The target is a BolA-like protein from Paramecium.

Target sequence: MNQIKYSFCKVRNLLLQKLTQDFTPEHLSIINESNLHSVPKGSETHFKITIVSNEFENKSHILRHRSIYQSIDNLKNDYKIHAIQITAKTSNEWQKSTEVNPTPSCRGGSKVKSS

Starting nanobody, numbered sequentially along the chain: QVQLVESGGGLVQAGDSLRLSCAASGRTDSIQLVAWFRQAPGKEREFVAAILLVVDYTYYADSVRGRFTISKDNAKNTVNLRMNSLKSEDTAIYYCAADTDSDSVNIINPGGYDYWGQGTQVTVSS

Structure prediction before any mutation:
């Protein structure tokens, strides 16, 4: 019953699965920004990811980004993901600031802001 | 567009098991995430367990991990919560909640869920 969604968002859903498995996030946003670049319509090559997890406690932003790239490295290579913009926060940091880059969302702006 | 109805609550003794069901109707193919929350008298609604339907991944609050199991039954359009080794602290109204398609998921906060059932009472006597 969800075939239409999967066919339009295959890479996004694979990223969702992998990041939820590896980080048990309390909040995860994955926005396909490919339409902002010179790529074919329907491409899944540019993503903006916001991930909130207590797995990031006591880790620098560099270490958080490294662990996220290690988690998704096979997907990035297998599906030719060109660019990923990452915001990685702990639960406490997210409660203090839920703003990332202000991007008009075509699919989910109402859920970016938690609590 | 989505209606949720919980069932299976009741009075049980500590150590017993109980199974809750959340029946979904309406636009059920749009549901991405289903969760159980509970609210004891005088307390805030708290997260219990969730299932991310598209990938069959489950989440549990620390207080219930190892005792509770969330699962789906696609044939019946239900999400079930099997509660083993019940404690008096598990006494609460249990709510089923659903989140429909979006670019994000917010698993543990009630504000991340658009649809809610009426609740079913679970009472655990010592």
């Amino acid at each position: 019953m969800n075939q239409i969604k999967y066919s339009f968002c295959k890479v996004r859903n694979l990223l969702l699965q992998k990041l939820t498995q590896d980080f048990t996030p309390e909040h995860l946003s994955i926005i396909n920004e490919s339409n902002l670049h010179s790529v074919p319509k329907g491409s899944e090559t540019h993503f903006k990811i916001t991930i909130v997890s207590n797995e990031f406690e006591n880790k620098s932003h560099i270490l958080r980004h490294r662990s996220i790239y290690q988690s998704i490295d096979n997907l990035k290579n297998d599906y030719k993901i060109h660019a990923i913009q990452i915001t990685a926060k702990t639960s406490n940091e997210w409660q203090k600031s839920t703003e990332v880059n202000p991007t008009p969302s075509c699919r989910g702006g109402s859920k970016v802001k938690s609590s | 567009q989505v209606q949720l109805v919980e069932s299976g609550g009741g009075l049980v003794q500590a150590g017993d098991s109980l199974r809750l069901s959340c029946a979904a109707s309406g636009r059920t193919d749009s549901i991405q995430l289903v969760a159980w929350f509970r609210q004891a008298p005088g307390k805030e609604r708290e997260f219990v367990a969730a299932i991310l339907l598209v990938v069959d991944y489950t989440y549990y609050a620390d207080s219930v991990r190892g005792r509770f199991t969330i699962s789906k039954d696609n044939a019946k359009n239900t999400v079930n919560l099997r509660m083993n080794s019940l404690k008096s602290e598990d006494t609460a109204i249990y709510y089923c909640a659903a989140d429909t398609d979006s670019d994000s998921v917010n698993i543990i906060n009630p504000g991340g869920y658009d649809y809610w059932g009426q609740g079913t009472q679970v009472t655990v006597s010592s």

All structures and binding effects described here are predictions from modelled interfaces, not measurements.

## Trial 1

The interaction made by the Asp99Tyr/Ile107Tyr variant is predicted to lose strength against the starting design, our first template. In CDR3, Asp99 forms a salt bridge with target Lys111, and Ile107 hydrogen-bonds backbone to backbone with target Glu26. Tyrosine cannot supply the charge at 99 and may be too bulky at 107. The variant has no reliable docking position, so its contacts cannot be read.

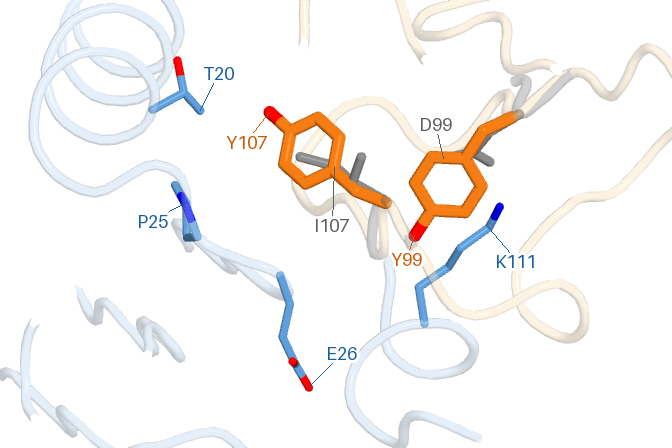
Asp99Tyr/Ile107Tyr laid onto the template's pose near target Glu26 and Lys111, with old side chains gray, new ones orange and target residues blue. Dashes in these pictures mark polar contacts in a single prediction; only those that persist from model to model count as bonds in the text.

## Trial 2

With Asp29His/Gln32Tyr, the modelled hold of the binder on the target loosens. In CDR1, Asp29 only grazes target Asn2, while Gln32 hydrogen-bonds to target Arg12. A rigid ring may fit poorly where the flexible glutamine sits, but the variant cannot be placed with confidence and the cause stays open.

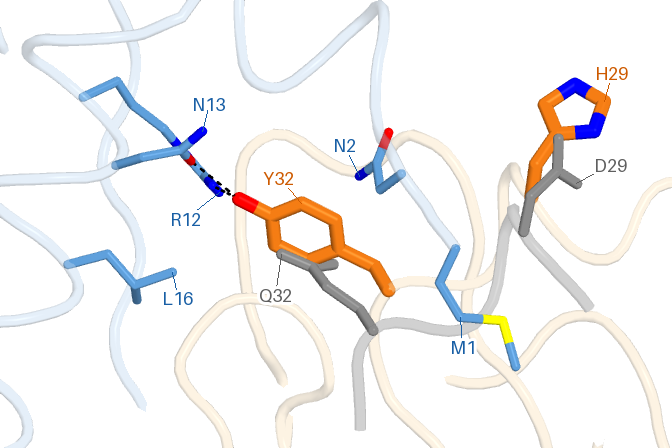
Asp29His/Gln32Tyr with target Asn2, Arg12 and Leu16.

## Trial 3

Predicted binding after Asp101Ser/Ser104Arg/Ile107Arg is reduced. These CDR3 mutations remove a salt bridge to target Lys5 and put long cations where the template meets target Ser29 and Glu26. No dependable pose emerges. Added positive charge may be unwelcome near the target's lysines and arginines.

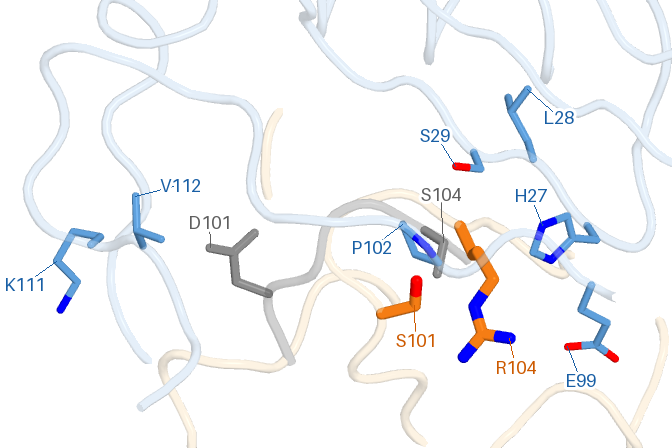
Asp101Ser and Ser104Arg with target His27, Ser29 and Lys111.

## Trial 4

The binder is altered by Val55Ile/Ser102Glu/Val105Phe, and its predicted grip tightens greatly. In CDR2, Val55 touches target Gln17, whereas the longer Ile55 also reaches Leu16 and Thr20 on that helix. In CDR3, Phe105 keeps valine's backbone pairing with target Leu28 and adds packing against target Leu16. Glu102 retains serine's backbone hydrogen bond to target Arg12.

The binder shifts, and Gln32 loses its bond to target Arg12, which now forms a salt bridge with binder Asp103. Binder Tyr59 gains a hydrogen bond to the backbone of target Pro25. Fuller burial of the target's greasy Leu16 is a plausible source of the gain, though the credit cannot be divided. This variant becomes the template.

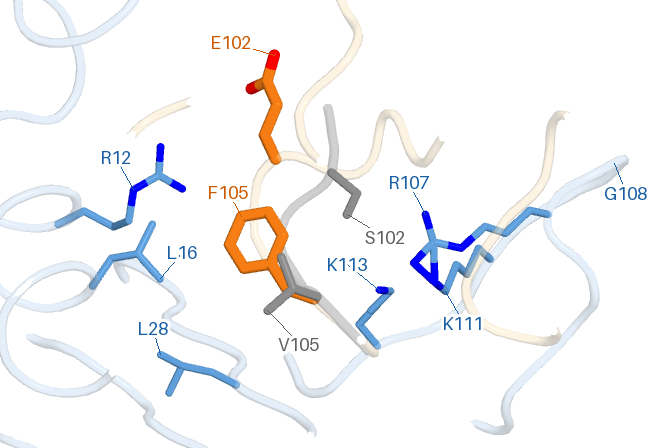
Ser102Glu and Val105Phe with target Arg12, Leu16 and Leu28.

## Trial 5

In the Asp29Asn/Leu53Val variant, the binder's predicted hold is about unchanged. Asn29 drops a faint contact with target Asn2, and the shorter Val53 in CDR2 no longer reaches target Met1. These contacts with the target's N-terminus seem to matter little here. The template stays.

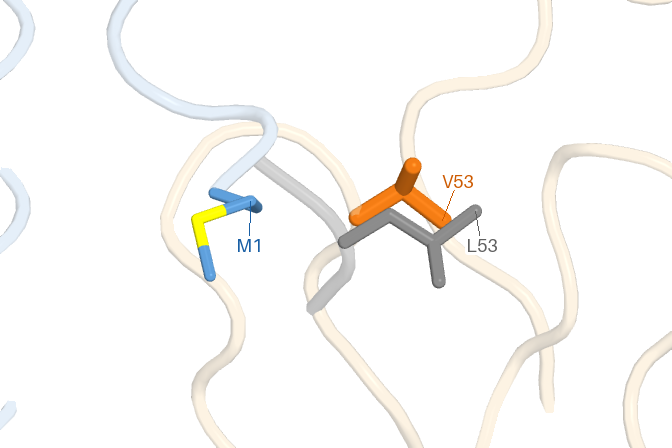
Leu53Val with target Met1.

## Trial 6

The interaction made by the Ile55Arg/Gly112Asn variant is predicted to lose a great deal of strength. Ile55 lies against target Leu16, Gln17 and Thr20, and Gly112 in CDR3 bonds through its backbone to target Lys111. The variant finds no convincing pose. A charge on that partly nonpolar helix surface could be costly, as could a side chain in place of glycine.

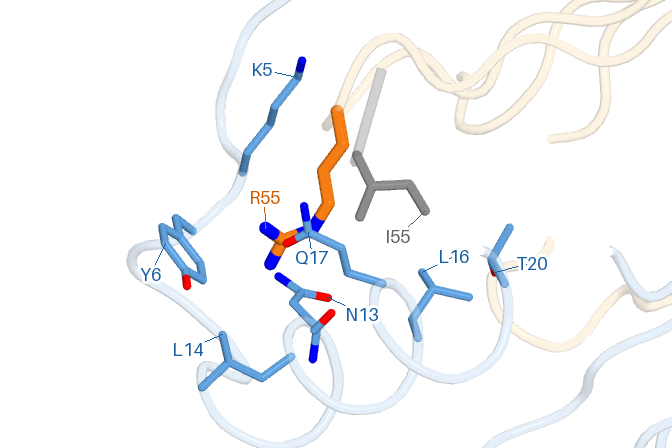
Ile55Arg laid onto the template's pose near target Leu16, Gln17 and Thr20.

## Trial 7

With Tyr57Asn/Tyr59Gly/Ile108Lys, the modelled hold is essentially unchanged. The CDR2 tyrosines cover target Thr20 and Thr24 and nearby residues. As the binder shifts, Gly59 gives up its contacts, but Asn57 hydrogen-bonds to target Thr20 and the backbone of target Gln17. Lys108 in CDR3 touches target Glu26 as isoleucine does. New polar bonds may offset the lost aromatic packing, but the mutations are not carried forward.

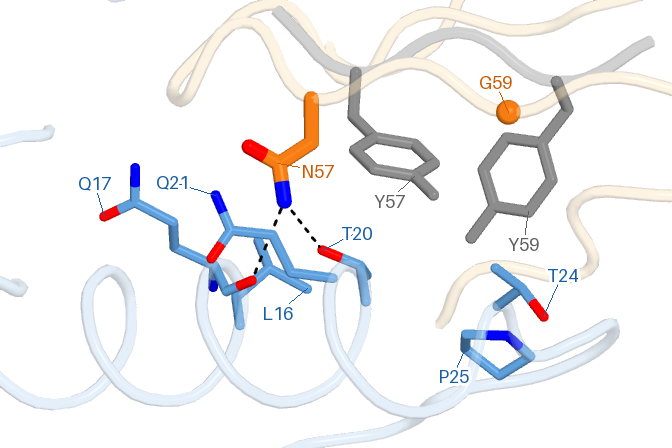
Tyr57Asn and Tyr59Gly with target Gln17, Thr20, Thr24 and Pro25.

## Trial 8

Computed binding after Phe105Gln/Asn106Ala/Gly111Tyr is sharply reduced. Of these CDR3 residues, Asn106 only brushes target Glu26 and His27, and Gly111 has no lasting contact, but Phe105 rests on target Leu16. Putting a polar amide at that hydrophobic spot is a likely cause, though the variant's pose is too uncertain to confirm it.

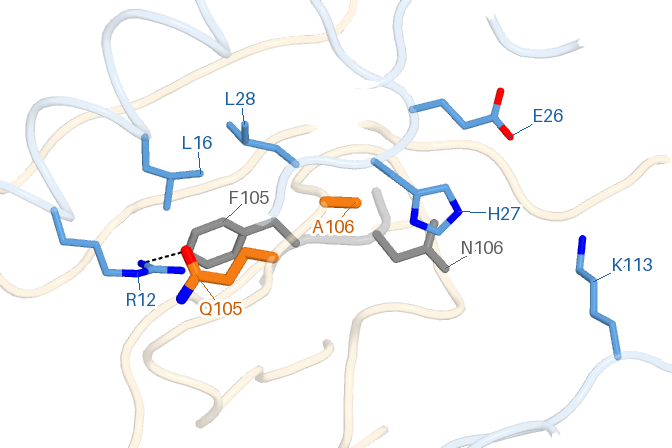
Phe105Gln and Asn106Ala with target Leu16, Glu26, His27 and Leu28.

## Trial 9

The binder is altered by Asp29Gly/Asp103Pro, and its predicted grip loosens greatly. Position 29 remains marginal. Asp103 makes a salt bridge with target Arg12 and pairs its backbone with target strand residue Ile30, while Pro103 does neither and the binder moves. Proline has no backbone NH to donate, which probably disrupts pairing along the strand.

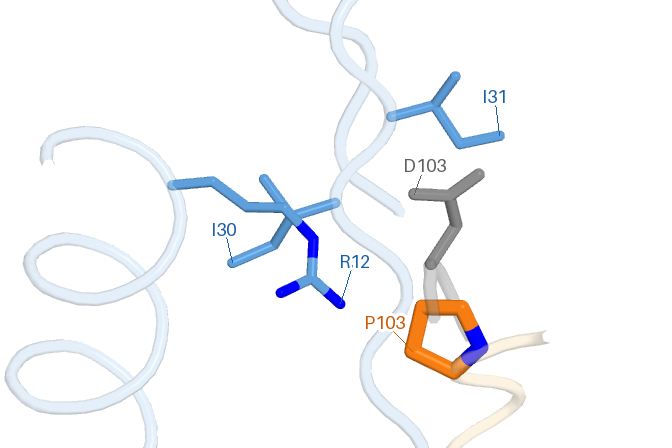
Asp103Pro with target Arg12, Ile30 and Ile31.

## Trial 10

In the Thr28Asp/Asp101Asn/Ser104Ala variant, the binder's hold is computed to be weaker. Position 28 in CDR1 skims the target's N-terminus either way. Neutral Asn101 loses the salt bridge that Asp101 makes with target Lys113 in this template. Ala104 still touches target Ser29 but lacks the hydroxyl to bond with it. Binder Asp103 also loses its salt bridge to target Arg12, and these polar losses together may explain the decline.

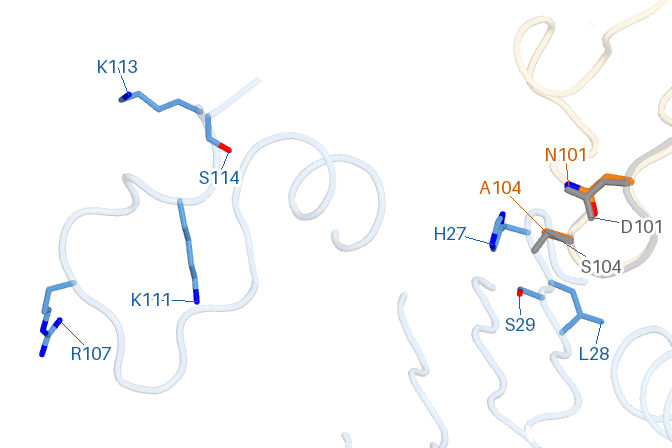
Asp101Asn and Ser104Ala with target Ser29 and Lys113.

## Trial 11

The interaction made by the Thr28Tyr/Asp56Tyr/Gly112Asp variant is predicted to lose strength. Neither tyrosine, in CDR1 or CDR2, finds a steady partner, and Asp112 loses glycine's backbone bond to target Lys111. The binder shifts, leaving target Met1 but gaining contacts at target Pro25 and His27. These mixed changes do not single out a cause.

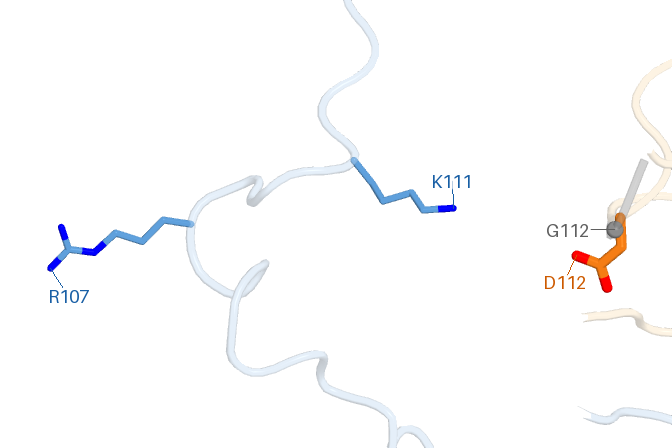
Gly112Asp with target Arg107 and Lys111.

## Trial 12

With Thr28Leu/Asp29Ser/Asp103Ile, the predicted hold loosens. The CDR1 positions lose only faint contacts. In a shifted pose, Ile103 makes a backbone hydrogen bond to target Arg12, but aspartate's salt bridge and its pairing with target Ile30 are gone. As with proline, the lost strand pairing is a plausible cause.

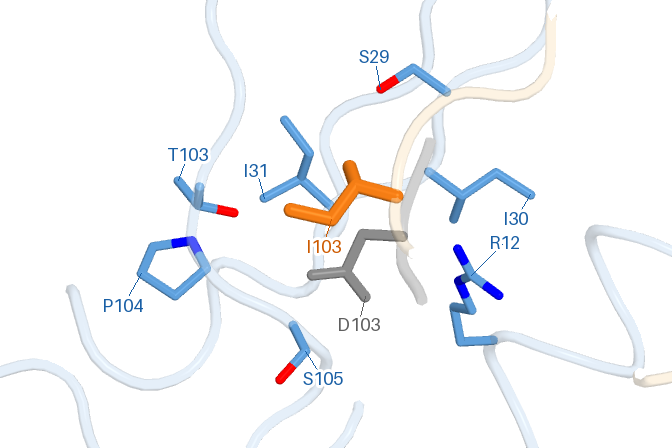
Asp103Ile with target Arg12, Ser29 and Ile30.

## Trial 13

Predicted binding after Leu52Val/Gly112Ala is improved. Leu52 in CDR2 touches target Leu16 and Gly112 bonds to target Lys111, yet neither replacement makes a steady contact, so the direct contacts do not explain the gain.

The binder resettles. Its Tyr57 now lies against target Pro25 and hydrogen-bonds to the backbone of target Thr24 and Pro25, taking over from Tyr59. Binder Phe105 sits among target Leu16, Thr20 and the stretch from Pro25 to Leu28. Trimming residue 52 may allow this closer fit, although alanine could also contribute. This variant becomes the template.

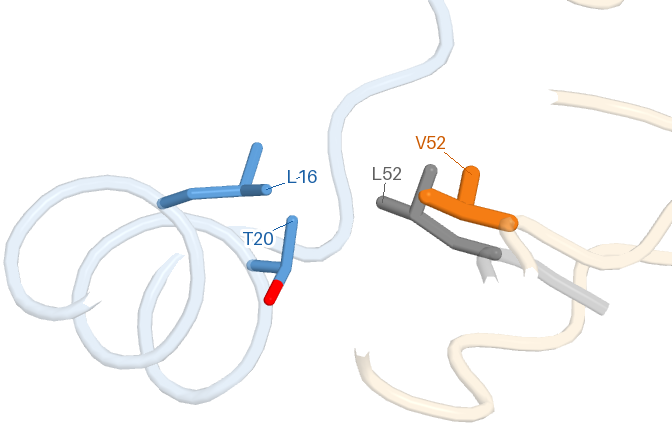
Leu52Val with target Leu16 and Thr20.

## Trial 14

The binder is altered by Leu53Val/Glu102Trp, and its modelled grip loosens. Val53 again loses target Met1. Trp102 keeps the backbone bond to target Arg12 and adds packing on target Cys9, Arg12 and Asn13, but it gives up glutamate's salt bridge with target Lys5, and the pose shifts. Since Leu53Val was tolerated in trial 5, tryptophan is the likelier cause: a larger contact area need not mean a better fit.

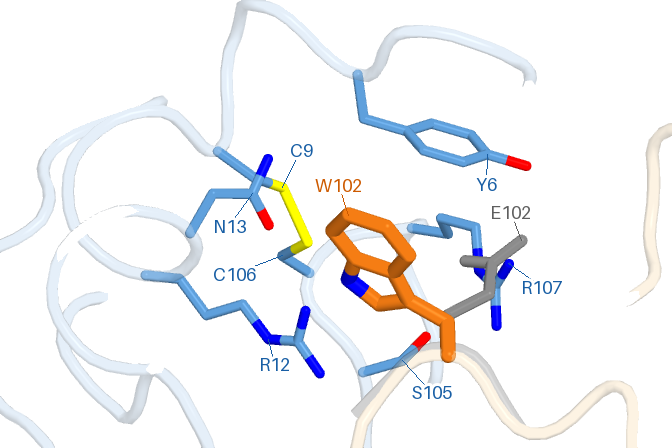
Glu102Trp with target Cys9, Arg12 and Asn13.

## Trial 15

In the Phe105Trp/Ala112Val variant, the binder's predicted hold is much weaker. Trp105 keeps the packing on target Leu16 and the backbone pairing with target Leu28, but loses phenylalanine's contacts with target Thr20, Pro25, Glu26 and His27. The binder moves, suggesting that the larger ring does not fit the same niche. Val112, like alanine, has no steady contact, though an indirect effect is possible.

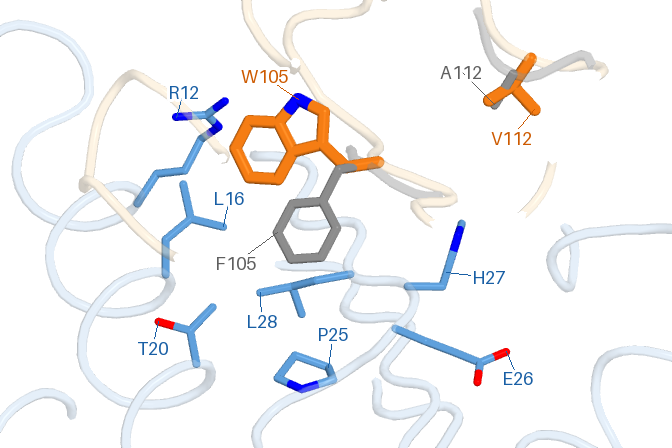
Phe105Trp/Ala112Val with target Leu16, Thr20 and Pro25 through Leu28.

## Trial 16

The interaction made by the Asn109Ser/Ala112Asp variant loses predicted strength against the template. Neither CDR3 position holds the target before or after. Even so, the pose changes, and binder Tyr57 trades its backbone bonds to target Thr24 and Pro25 for other contacts with target Gln21 and Thr24. These mutations may act indirectly, through the shape of CDR3.

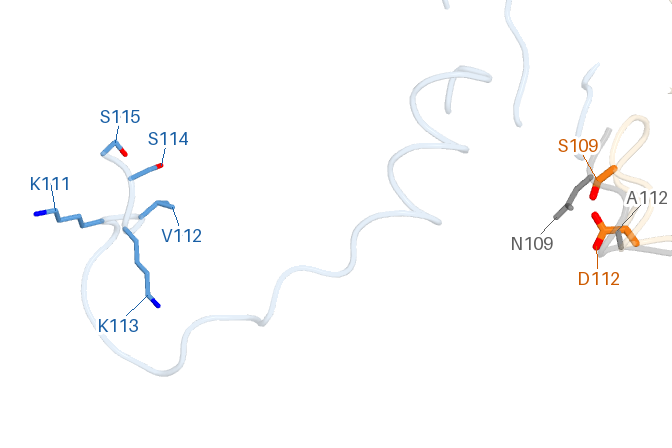
Asn109Ser/Ala112Asp with target Lys111 through Ser115.

## Trial 17

With Val54Leu/Asn106Ser, the predicted hold tightens. In CDR2, Val54 touches target Tyr6, while the longer Leu54 lies against Asn13 on the target helix. Asn106 merely rests on target His27, whereas the hydroxyl-bearing Ser106 hydrogen-bonds to it. Either change could supply the gain, which comes even though binder Glu102 loses its salt bridge to target Lys5. This variant becomes the template.

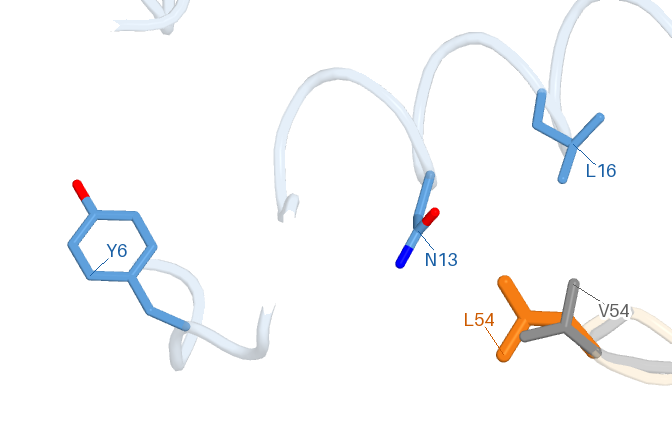
Val54Leu with target Tyr6, Asn13 and Leu16.

## Trial 18

Computed binding after Asp103Glu/Ser106Thr is about the same. Glu103 preserves the backbone bonds to target Arg12 and Ile30 and also touches target Ile31. Thr106 keeps the hydrogen bond to target His27. Binder Glu102 regains its salt bridge with target Lys5, with no clear benefit. These conservative mutations appear tolerated, and the template stays.

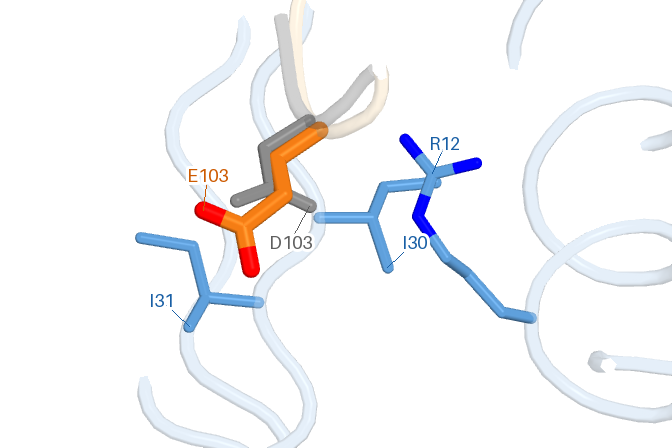
Asp103Glu with target Arg12, Ile30 and Ile31.

## The resulting design

The best design is the template from trial 17, carrying Leu52Val/Val54Leu/Val55Ile/Ser102Glu/Val105Phe/Asn106Ser/Gly112Ala. Its interface is modelled with confidence, and it is predicted to bind far better than the starting nanobody.

Final sequence: QVQLVESGGGLVQAGDSLRLSCAASGRTDSIQLVAWFRQAPGKEREFVAAIVLLIDYTYYADSVRGRFTISKDNAKNTVNLRMNSLKSEDTAIYYCAADTDEDSFSIINPGAYDYWGQGTQVTVSS

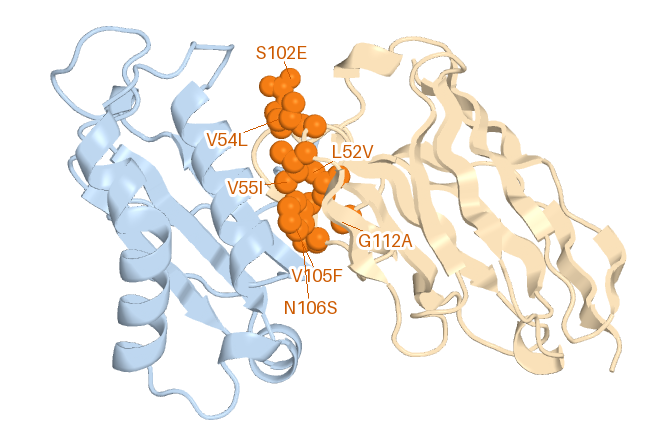
The whole final complex, with the target pale blue, the binder pale orange and side chains that differ from the start as orange spheres.

## What this target wants

The predictions favor a CDR3 that runs along the target's strand, with binder residues 103, 105 and 107 pairing backbone to backbone with target Ile30, Leu28 and Glu26. At its center they favor phenylalanine at 105, set between that strand and the helix bearing Leu16 and Thr20. Around it, the favored binder has acidic residues at 101 and 102, aspartate or glutamate at 103, serine at 104, and serine or threonine at 106 to bond with target His27.

In CDR2, the models favor aliphatic side chains against the target helix, with leucine at 54 and isoleucine at 55, supported by the smaller valine at 52. Tyr57 and Tyr59 cover the target loop around Pro25, though they appear replaceable.

The predictions disfavor variants with glutamine or tryptophan at binder position 105, proline or isoleucine at 103, tryptophan at 102, arginine at 55, 104 or 107, or anything larger than alanine at 112. Because these mutations all came in combinations, each individual preference remains an inference.